# Editing a nanobody against TcyN, side chain by side chain

The most distinctive residue at this site is a loop arginine on the target, which meets the starting nanobody's acidic side chains right beside a hydrophobic patch. The target is TcyN, the ATP-binding protein of a bacterial L-cystine importer.

Target sequence: MLELKNIHKSFGEREILSGVNLKLEKGNVYTLMGANGSGKTTLFNIITNFLKADKGAVFFKKKRIDNLSPVTINSLGITRTFQNLRLIEGLTVKENILLAFKGNKGEKIWNALLPGIFLKDDKNSFEQKANEIIRKVFLDDVAESNAGEISYGQQKLLTLGCCLANDADLLLLDEPVAGINPIYWGKIITIINEVKAVGKTILLIEHHADFIKTISDALLFLNDGTLNIFDDYNQLRNNPQAQEAYL

Starting nanobody: EVQLVESGGGLVQPGGSLRLSCAASGRTISDLNMAWFRQAPGQEREFVAGILASRGVTLYADSVRGRFTNSRDNSKNTLYLQMNSLRAEDTAVYYCAAEDVPYVFYYDEPFFYDYWGQGTLVTVSS

Backbone model:
């Protein structure tokens, strides 16, 4: 699914990533852990080419992607969230989801070929899909509310809804439960499990042990510029380097 | 091919106002996601304000919210940035940018935009 080969990145004299190798298998949930400043967001930025690595290569479905634009990488099937949610606060919940669908801009080409009737059918189909996603992310009651007027927990759910609408094969989730009431954790776990059940791959950043234990198929620990993989949280807790650096 | 030409830059005192214009050709601006970016010497381009093709929704960086107003005139195919209460830190070259790709949630990143103007200089000094 995703492969990183020998990824290096420095900022001035500080080397953040020092030969990172990673291979993600299709259909699994991976949790990326590490102290603040260890390079977790840098790794997401390199995977999506928001930031260019100093050395190494990134492959997605055996295709080299580290020379492609972030927009092209998204079109190949990688979507991400950000620590700063990038919701369009002046649009409704439903409108944000509608904007996240692939092919939304294709309406102009179809309008030129089949004006009126085909456009109406496309909008009805996207609206039905949007309503389905709204139900899946537990936002039925606020579907017509502006995204800026709903709670932060509901905004986290909406961000996941936009990821579902984008229909990517790999989802990069940046702290999906950070700063929200734990009542939303169950909803987010449900969404993640449904995404996994249809064969999608998830790489997420989190630090809450109870959440991580519930959803992770494997753990990735980033420390001192290197990345180690663990089968579960107990294996991580028992590792001497992880105990010294993080736990 | 979309061409963008900015105008309206100049020297202004702190607290003053300027209106920037971005005249577009080659495409109708109501079909484009458009934005203003700015670049101070030695800095990277930073997002200032955007306007989405979808419903004309406007977006603002926190540093300019309440002071700058982004708008468009479809009859003139022109995007405007009204800048009020200008400060010394607003001194920069201002760029107009446009794109029409389907995934709009990268709207505040320079790489999102395929078309750029040449820029217009705004200097705020006493």
């Amino acid at each position: 699914m995703l492969e990183l080969k020998n990824i290096h990145k420095s900022f001035g004299e500080r080397e953040i990533l020092s030969g990172v190798n990673l291979k993600l298998e299709k259909g699994n949930v991976y949790t990326l852990m590490g102290a603040n400043g260890s390079g977790k967001t840098t790794l997401f930025n390199i995977i999506t080419n928001f930031l260019k690595a100093d050395k190494g290569a990134v492959f997605f479905k055996k295709k080299r992607i580290d020379n492609l634009s972030p927009v092209t990488i998204n079109s190949l099937g990688i979507t991400r969230t950000f620590q700063n949610l990038r919701l369009i606060e002046g649009l409704t919940v439903k409108e944000n989801i509608l904007l996240a669908f692939k092919g939304n801009k294709g309406e102009k080409i179809w309008n030129a070929l089949l004006p009126g009737i085909f456009l109406k059918d496309d909008k009805n189909s996207f609206e039905q899909k949007a309503n389905e996603i709204i139900r899946k992310v537990f936002l039925d009651d606020v579907a017509e509310s502006n995204a800026g007027e709903i709670s932060y927990g509901q905004q986290k759910l909406l961000t996941l809804g936009c990821c579902l609408a984008n229909d990517a094969d790999l989802l990069l989730l940046d702290e999906p439960v950070a700063g929200i009431n734990p009542i939303y954790w169950g909803k987010i776990i449900t969404i993640i499990n449904e995404v996994k059940a249809v064969g999608k791959t998830i790489l997420l950043i989190e630090h809450h042990a109870d959440f991580i234990k519930t959803i992770s198929d494997a753990l990735l620990f980033l420390n001192d510029g290197t990345l180690n993989i663990f089968d579960d949280y107990n294996q991580l807790r028992n590792n001497p380097q992880a105990q010294e650096a993080y736990l | 091919e979309v061409q963008l030409v900015e105008s309206g830059g100049g020297l202004v005192q702190p607290g003053g106002s300027l209106r920037l214009s971005c005249a577009a050709s080659g495409r109708t601006i109501s079909d484009l996601n458009m934005a203003w970016f700015r670049q101070a010497p030695g800095q990277e381009r930073e997002f200032v304000a955007g306007i989405l093709a979808s419903r004309g929704v406007t977006l603002y960086a926190d540093s300019v919210r309440g002071r700058f107003t982004n708008s468009r005139d479809n009859s003139k195919n022109t995007l405007y940035l009204q800048m009020n209460s200008l400060r010394a830190e607003d001194t920069a070259v201002y760029y107009c940018a446009a794109e029409d790709v389907p995934y709009v949630f990268y709207y505040d990143e320079p790489f999102f935009y395929d078309y750029w103007g040449q820029g217009t200089l705004v200097t705020v000094s006493s």

Every structure and binding effect here comes from computation, not experiment. Numbering is sequential along each chain, rather than by an antibody scheme.

That arginine is target Arg86, initially paired with the binder's Asp108 and Glu109 in CDR3. Each step edits the binder and compares the result with the parent, meaning the best design up to that point.

## 1. Tyrosine 103 to phenylalanine

Our model estimates that changing tyrosine 103 to phenylalanine diminishes binding. In the parent, this CDR3 ring lies against target Asn74, Ala100 and Asn166 and hydrogen-bonds to Thr79. Losing the hydroxyl may matter in this background, but the variant cannot be placed reliably, so the cause is uncertain. The parent stays.

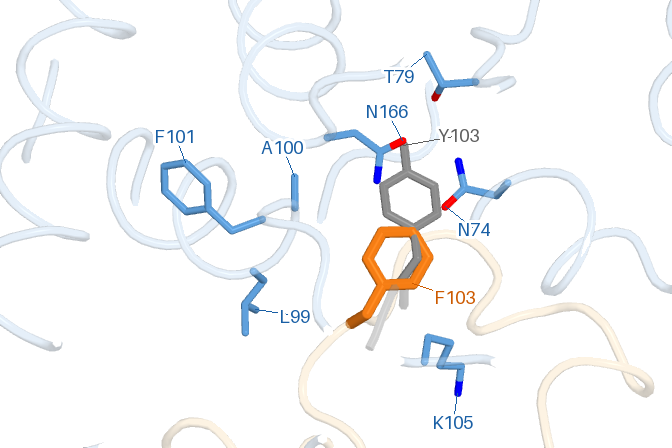
Tyrosine 103 to phenylalanine near target Asn74, Thr79 and Asn166, with the old side chain gray, the new one orange and target residues blue. Here and below, any dashes link polar atoms that lie close in one sampled model; the description keeps to bonds found in a majority of the models.

## 2. Valine 101 to aspartate and proline 102 to leucine

Basically, changing valine 101 to aspartate and proline 102 to leucine pushes predicted binding upward. Both original CDR3 residues only graze the target. Leu102 now rests against target Leu99, while Asp101 brushes Asn104 and Lys105. Binder Tyr106 also gains contact with target Val71.

Added hydrophobic contact and an acid near a lysine are both plausible contributors, but this step cannot separate them. Both edits carry forward.

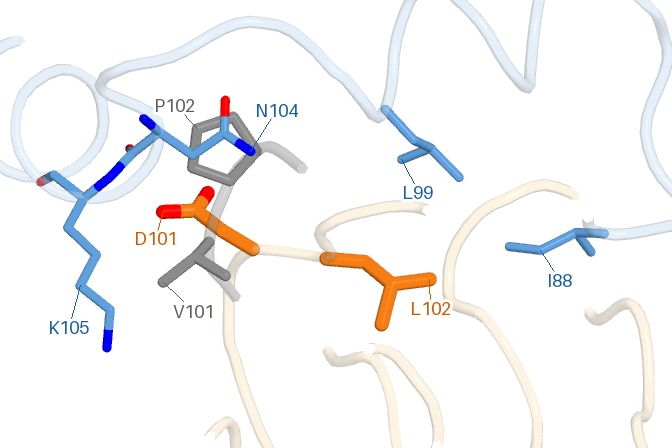
Valine 101 to aspartate and proline 102 to leucine, with the old binder laid onto the new pose near target Leu99, Asn104 and Lys105.

## 3. Aspartate 101 to arginine

Put simply, changing aspartate 101 to arginine leaves the modelled binder sticking about as before. Arginine replaces a glancing contact with a hydrogen bond to target Asn104, and the pose shifts. Binder Leu59 reaches target Ile88, but binder Glu99 loses its salt bridge to Lys105, and Tyr103 trades target Asn74 and Ala100 for Val71. Gains and losses seem to cancel, and Asp101 stays.

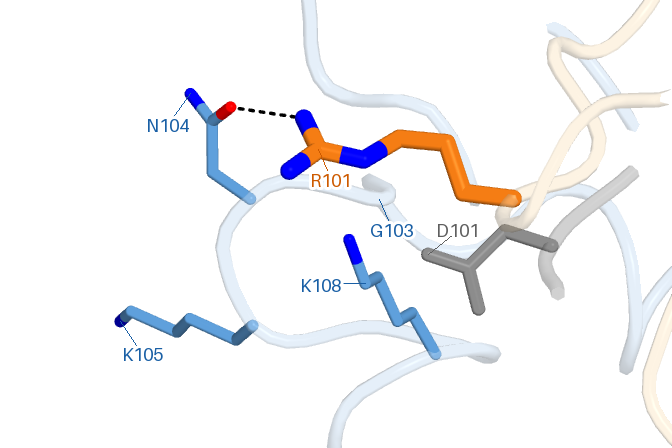
Aspartate 101 to arginine beside target Asn104, Lys105 and Lys108.

## 4. Phenylalanine 105 to leucine

Provided phenylalanine 105 is changed to leucine, the binder's predicted hold will loosen sharply. The parent's CDR3 ring nestles among target Phe82, Thr159 and Cys162, while its backbone hydrogen-bonds to Arg86. The variant has no trustworthy placement. Leucine is also hydrophobic, so this pocket probably needs the ring's size or flat shape. Phe105 stays.

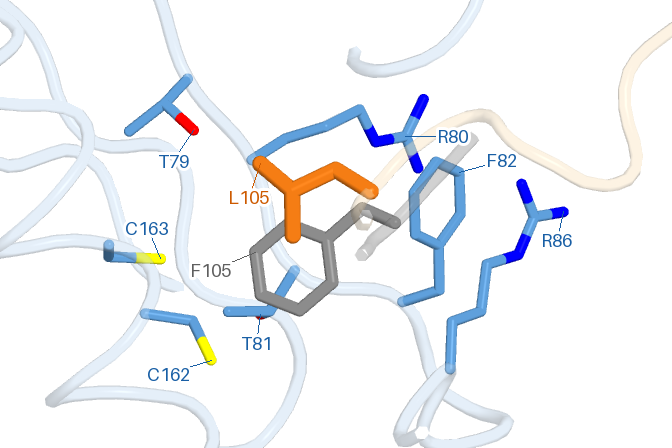
Phenylalanine 105 to leucine among target Phe82, Arg86 and Cys162.

## 5. Leucine 52 to phenylalanine

Once leucine 52 is changed to phenylalanine, the binder is predicted to bind more tightly. In CDR2, leucine touches target Ile88 and Leu91, whereas phenylalanine keeps only Ile88. Elsewhere, binder Asp108 settles against target Arg86. The ring may cover the isoleucine better, though the contacts do not clearly explain the gain. Phe52 carries forward.

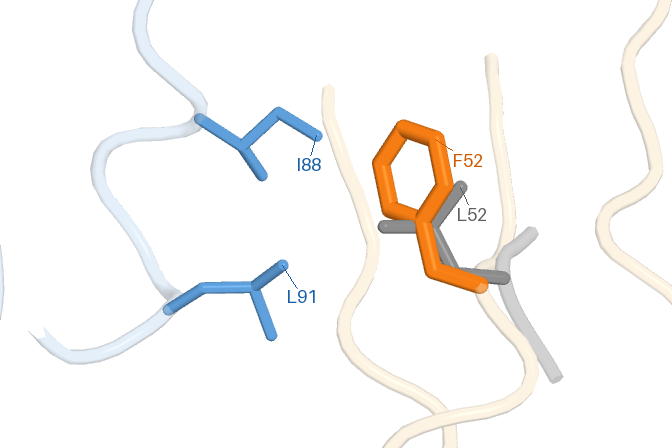
Leucine 52 to phenylalanine next to target Ile88 and Leu91.

## 6. Phenylalanine 111 to valine

Our model estimates that changing phenylalanine 111 to valine weakens binding. This CDR3 ring spans target Phe50, Pro70 and Val71, and the shorter valine no longer reaches Phe50. Binder Asp108 also loses its close fit against Arg86. New contacts from binder Tyr106 to target Arg80 and binder Phe112 to Pro70 apparently cannot compensate. Phe111 stays.

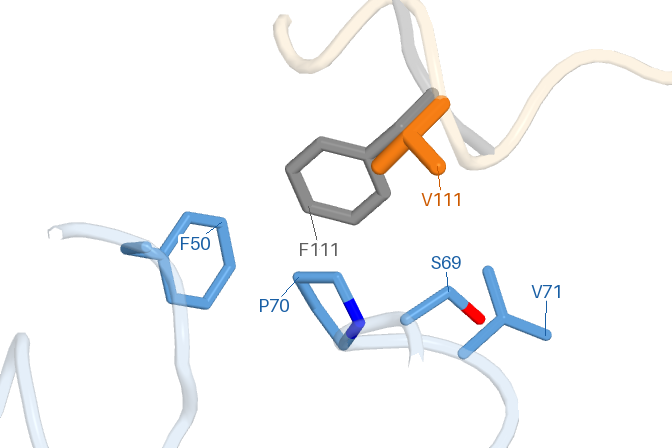
Phenylalanine 111 to valine by target Phe50, Pro70 and Val71.

## 7. Tyrosine 107 to lysine

Basically, changing tyrosine 107 to lysine pushes predicted binding steeply downward. The CDR3 tyrosine lies against target Arg86 and Ile88, while the lysine variant yields no dependable bound structure. A slender lysine may poorly replace the ring's broad contact surface, but that remains an inference. The parent stays.

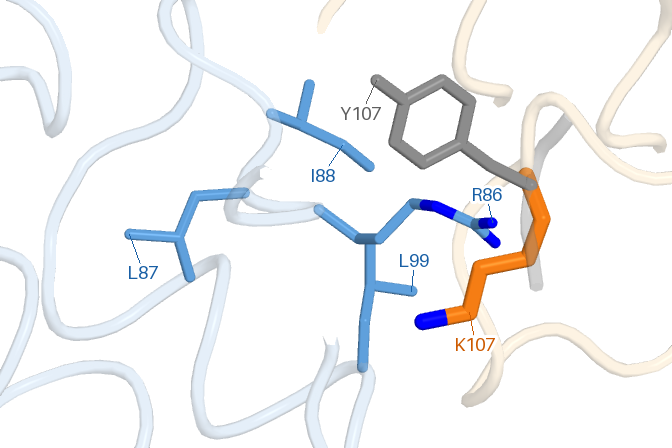
Tyrosine 107 to lysine, with the variant laid onto the earlier design's pose near target Arg86, Leu87 and Ile88.

## 8. Serine 54 to isoleucine

Put simply, changing serine 54 to isoleucine makes the modelled binder stick more tightly. The CDR2 serine hydrogen-bonds to target Glu95. Isoleucine gives up that bond and leans against both Glu95 and Leu91, while binder Val104 gains contact with target Leu87. Covering nonpolar surface seems worth more here than a hydrogen bond that water could also supply. Ile54 carries forward.

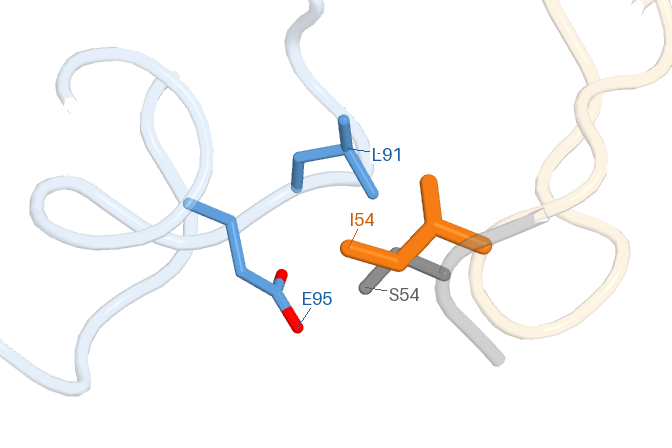
Serine 54 to isoleucine beside target Leu91 and Glu95.

## 9. Arginine 55 to histidine

Provided arginine 55 is changed to histidine, the binder's hold is expected to loosen greatly. This CDR2 arginine forms a salt bridge with target Glu95 and a hydrogen bond to the Gly90 backbone. Histidine is shorter and mostly neutral, so it probably cannot do both jobs, though the variant's position is too uncertain to confirm that. Arg55 stays.

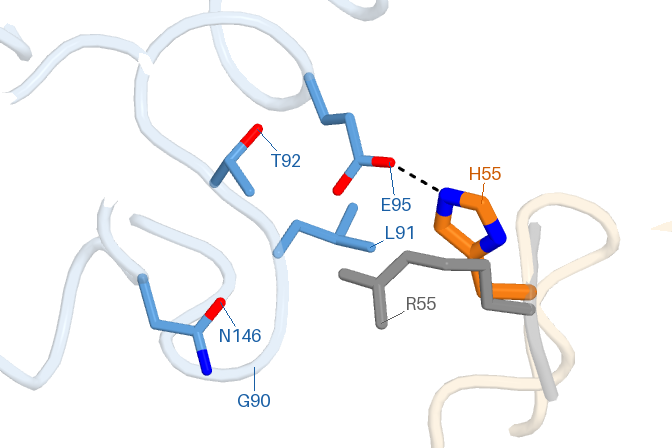
Arginine 55 to histidine near target Gly90, Leu91 and Glu95.

## 10. Aspartate 101 to arginine

Once aspartate 101 is changed to arginine in the current parent, predicted binding is looser. Asp101 now fits against target Asn104 and Lys105 and hydrogen-bonds to the Lys105 backbone. Arginine instead touches Val71 and brings positive charge near Lys105. The pose shifts, breaking binder Glu99's salt bridge to that lysine and binder Leu102's contact with Ile88.

This edit is roughly neutral in step 3, perhaps because the aspartate there has less contact to lose. Asp101 stays.

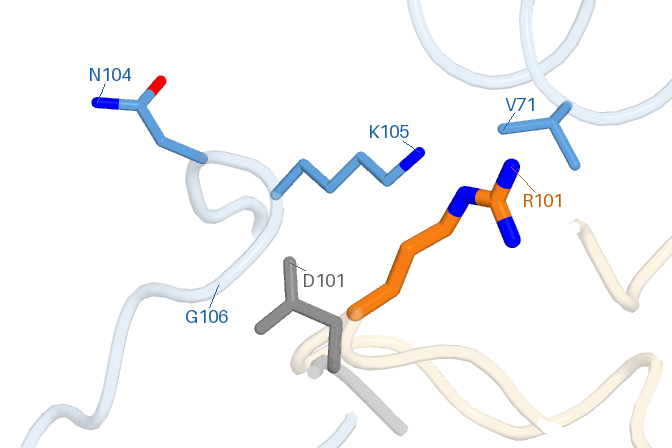
Aspartate 101 to arginine near target Val71, Asn104 and Lys105.

## 11. Tyrosine 107 to tryptophan

Our model estimates that changing tyrosine 107 to tryptophan leaves binding essentially unchanged. Tryptophan keeps the contacts with target Arg86 and Ile88 and adds a hydrogen bond to the Arg86 backbone. However, binder Val104 loses its backbone hydrogen bond with target Leu99, which may offset the addition. The parent stays.

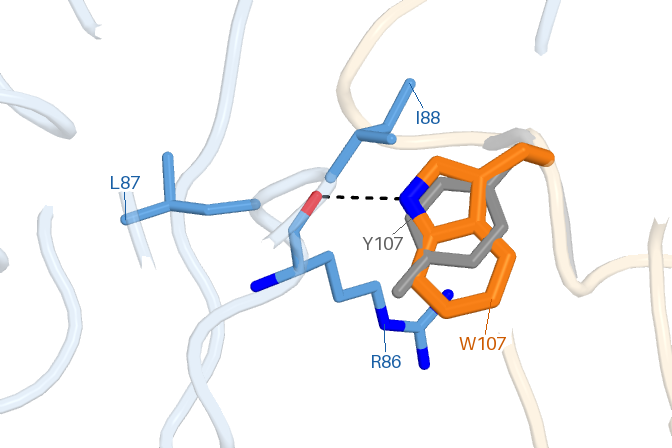
Tyrosine 107 to tryptophan alongside target Arg86, Leu87 and Ile88.

## 12. Valine 57 to serine

Basically, changing valine 57 to serine pushes computed binding downward. The CDR2 valine rests against target Gly90 and Leu91. Serine still touches Leu91 and hydrogen-bonds to the Gly90 backbone, but binder Tyr106 loses contact with target Phe82. As in step 8, a branched hydrophobic side chain seems to suit this surface better than a small polar one. Val57 stays.

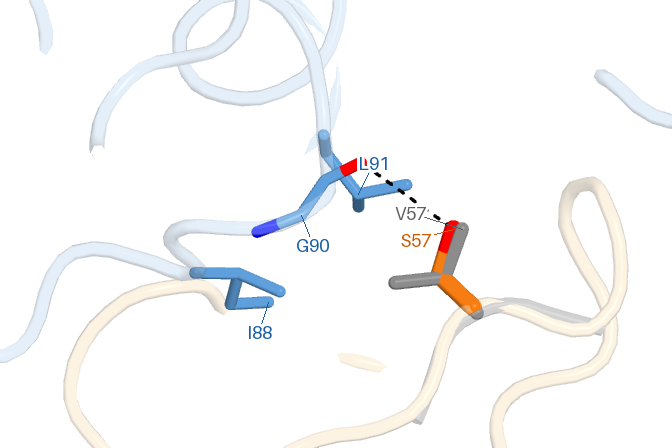
Valine 57 to serine next to target Ile88, Gly90 and Leu91.

## 13. Aspartate 114 to tyrosine

Put simply, changing aspartate 114 to tyrosine leaves the predicted grip about the same. This CDR3 aspartate only skims target Lys105, and tyrosine makes no lasting contact. Binder Glu99's salt bridge to Lys105 and Val104's backbone bond with target Leu99 both disappear, and the contacts do not explain why this costs so little. Asp114 stays.

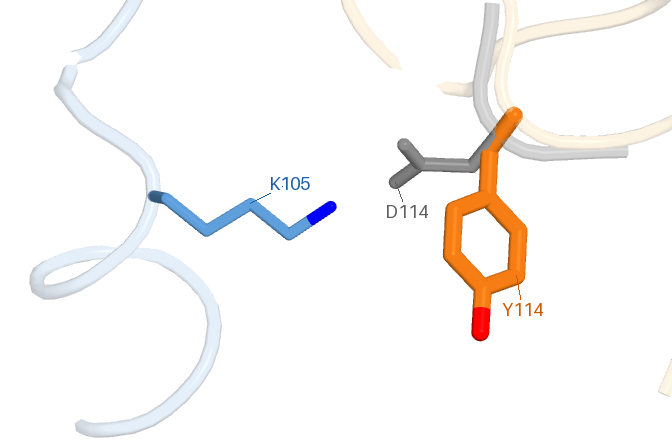
Aspartate 114 to tyrosine near target Lys105.

## 14. Tyrosine 103 to phenylalanine

Provided tyrosine 103 is changed to phenylalanine in this parent, the modelled hold will stay roughly steady. The ring remains against target Asn74 and Ala100 but loses the Thr79 hydrogen bond and its contact with Asn166, including a hydrogen bond. Compared with step 1, the hydroxyl looks dispensable, perhaps because the accumulated edits support the interface elsewhere. Tyr103 stays.

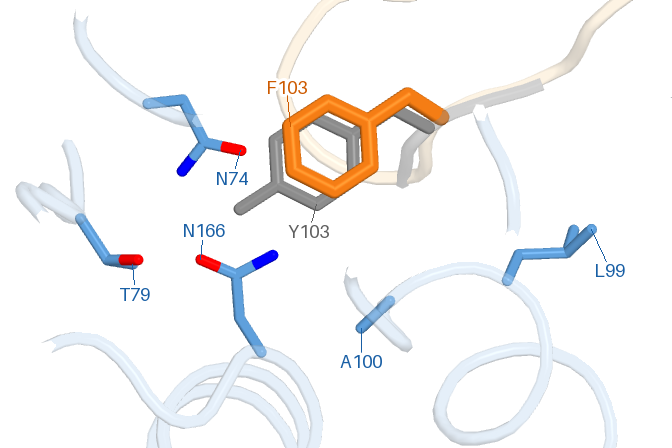
Tyrosine 103 to phenylalanine among target Asn74, Thr79, Ala100 and Asn166.

## 15. Tyrosine 107 to arginine

Once tyrosine 107 is changed to arginine, the binder is predicted to bind more tightly. Arginine preserves the contacts with target Arg86 and Ile88 and hydrogen-bonds to the backbones of Arg86 and Leu87, despite the like charge nearby. Binder Val104 trades target Leu87 and Asn96 for Ile88, and Tyr103 loses its bond to Asn166.

Positive charge alone is an unlikely explanation, given lysine's result in an earlier parent. Arginine's flat end group may supply a ring-like surface while bonding to more backbone than tryptophan does. Arg107 carries forward.

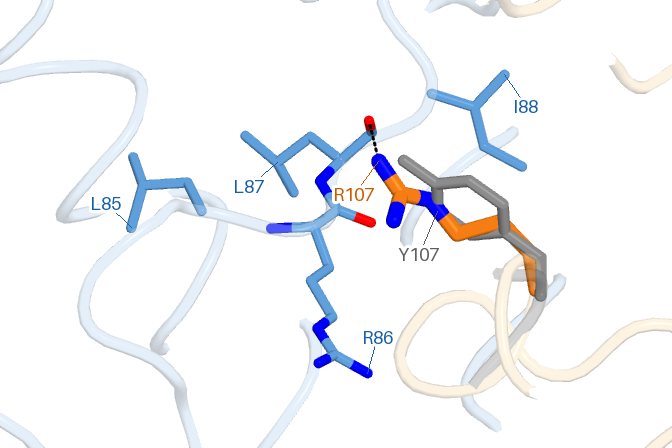
Tyrosine 107 to arginine alongside target Arg86, Leu87 and Ile88.

## The final design and what TcyN wants

The best design overall adds Phe52, Ile54, Asp101, Leu102 and Arg107 to the starting nanobody. Its predicted binding is far better than the start's, and its interface is modelled with confidence.

Final nanobody: EVQLVESGGGLVQPGGSLRLSCAASGRTISDLNMAWFRQAPGQEREFVAGIFAIRGVTLYADSVRGRFTNSRDNSKNTLYLQMNSLRAEDTAVYYCAAEDDLYVFYRDEPFFYDYWGQGTLVTVSS

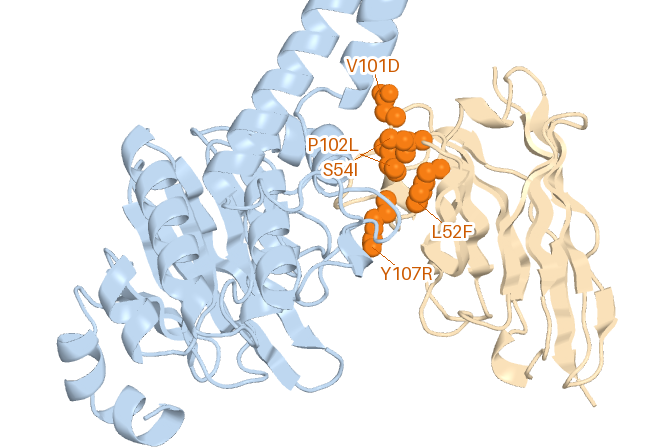
The whole final complex, with the target pale blue, the binder pale orange and side chains that differ from the start as orange spheres.

In CDR3, the predictions favor aromatic rings at binder position 105, in the pocket by target Phe82 and Cys162, and at 111, across Phe50, Pro70 and Val71. Position 107 does best with arginine, which reaches the target backbone at Arg86 and Leu87. Binder Asp108 and Glu109 pair with Arg86, though neither is tested by an edit. Asp101 and Leu102 are favored as a pair, near target Lys105 and Leu99. Position 103 tolerates losing its hydroxyl only in the later background.

In CDR2, the predictions favor hydrophobic side chains at 52, 54 and 57 over target Ile88 and Leu91, with Arg55 reaching Glu95. They argue against shrinking the rings at 105 or 111, and against histidine at 55, lysine at 107, arginine at 101, or serine in place of the hydrophobic residues covering target Leu91.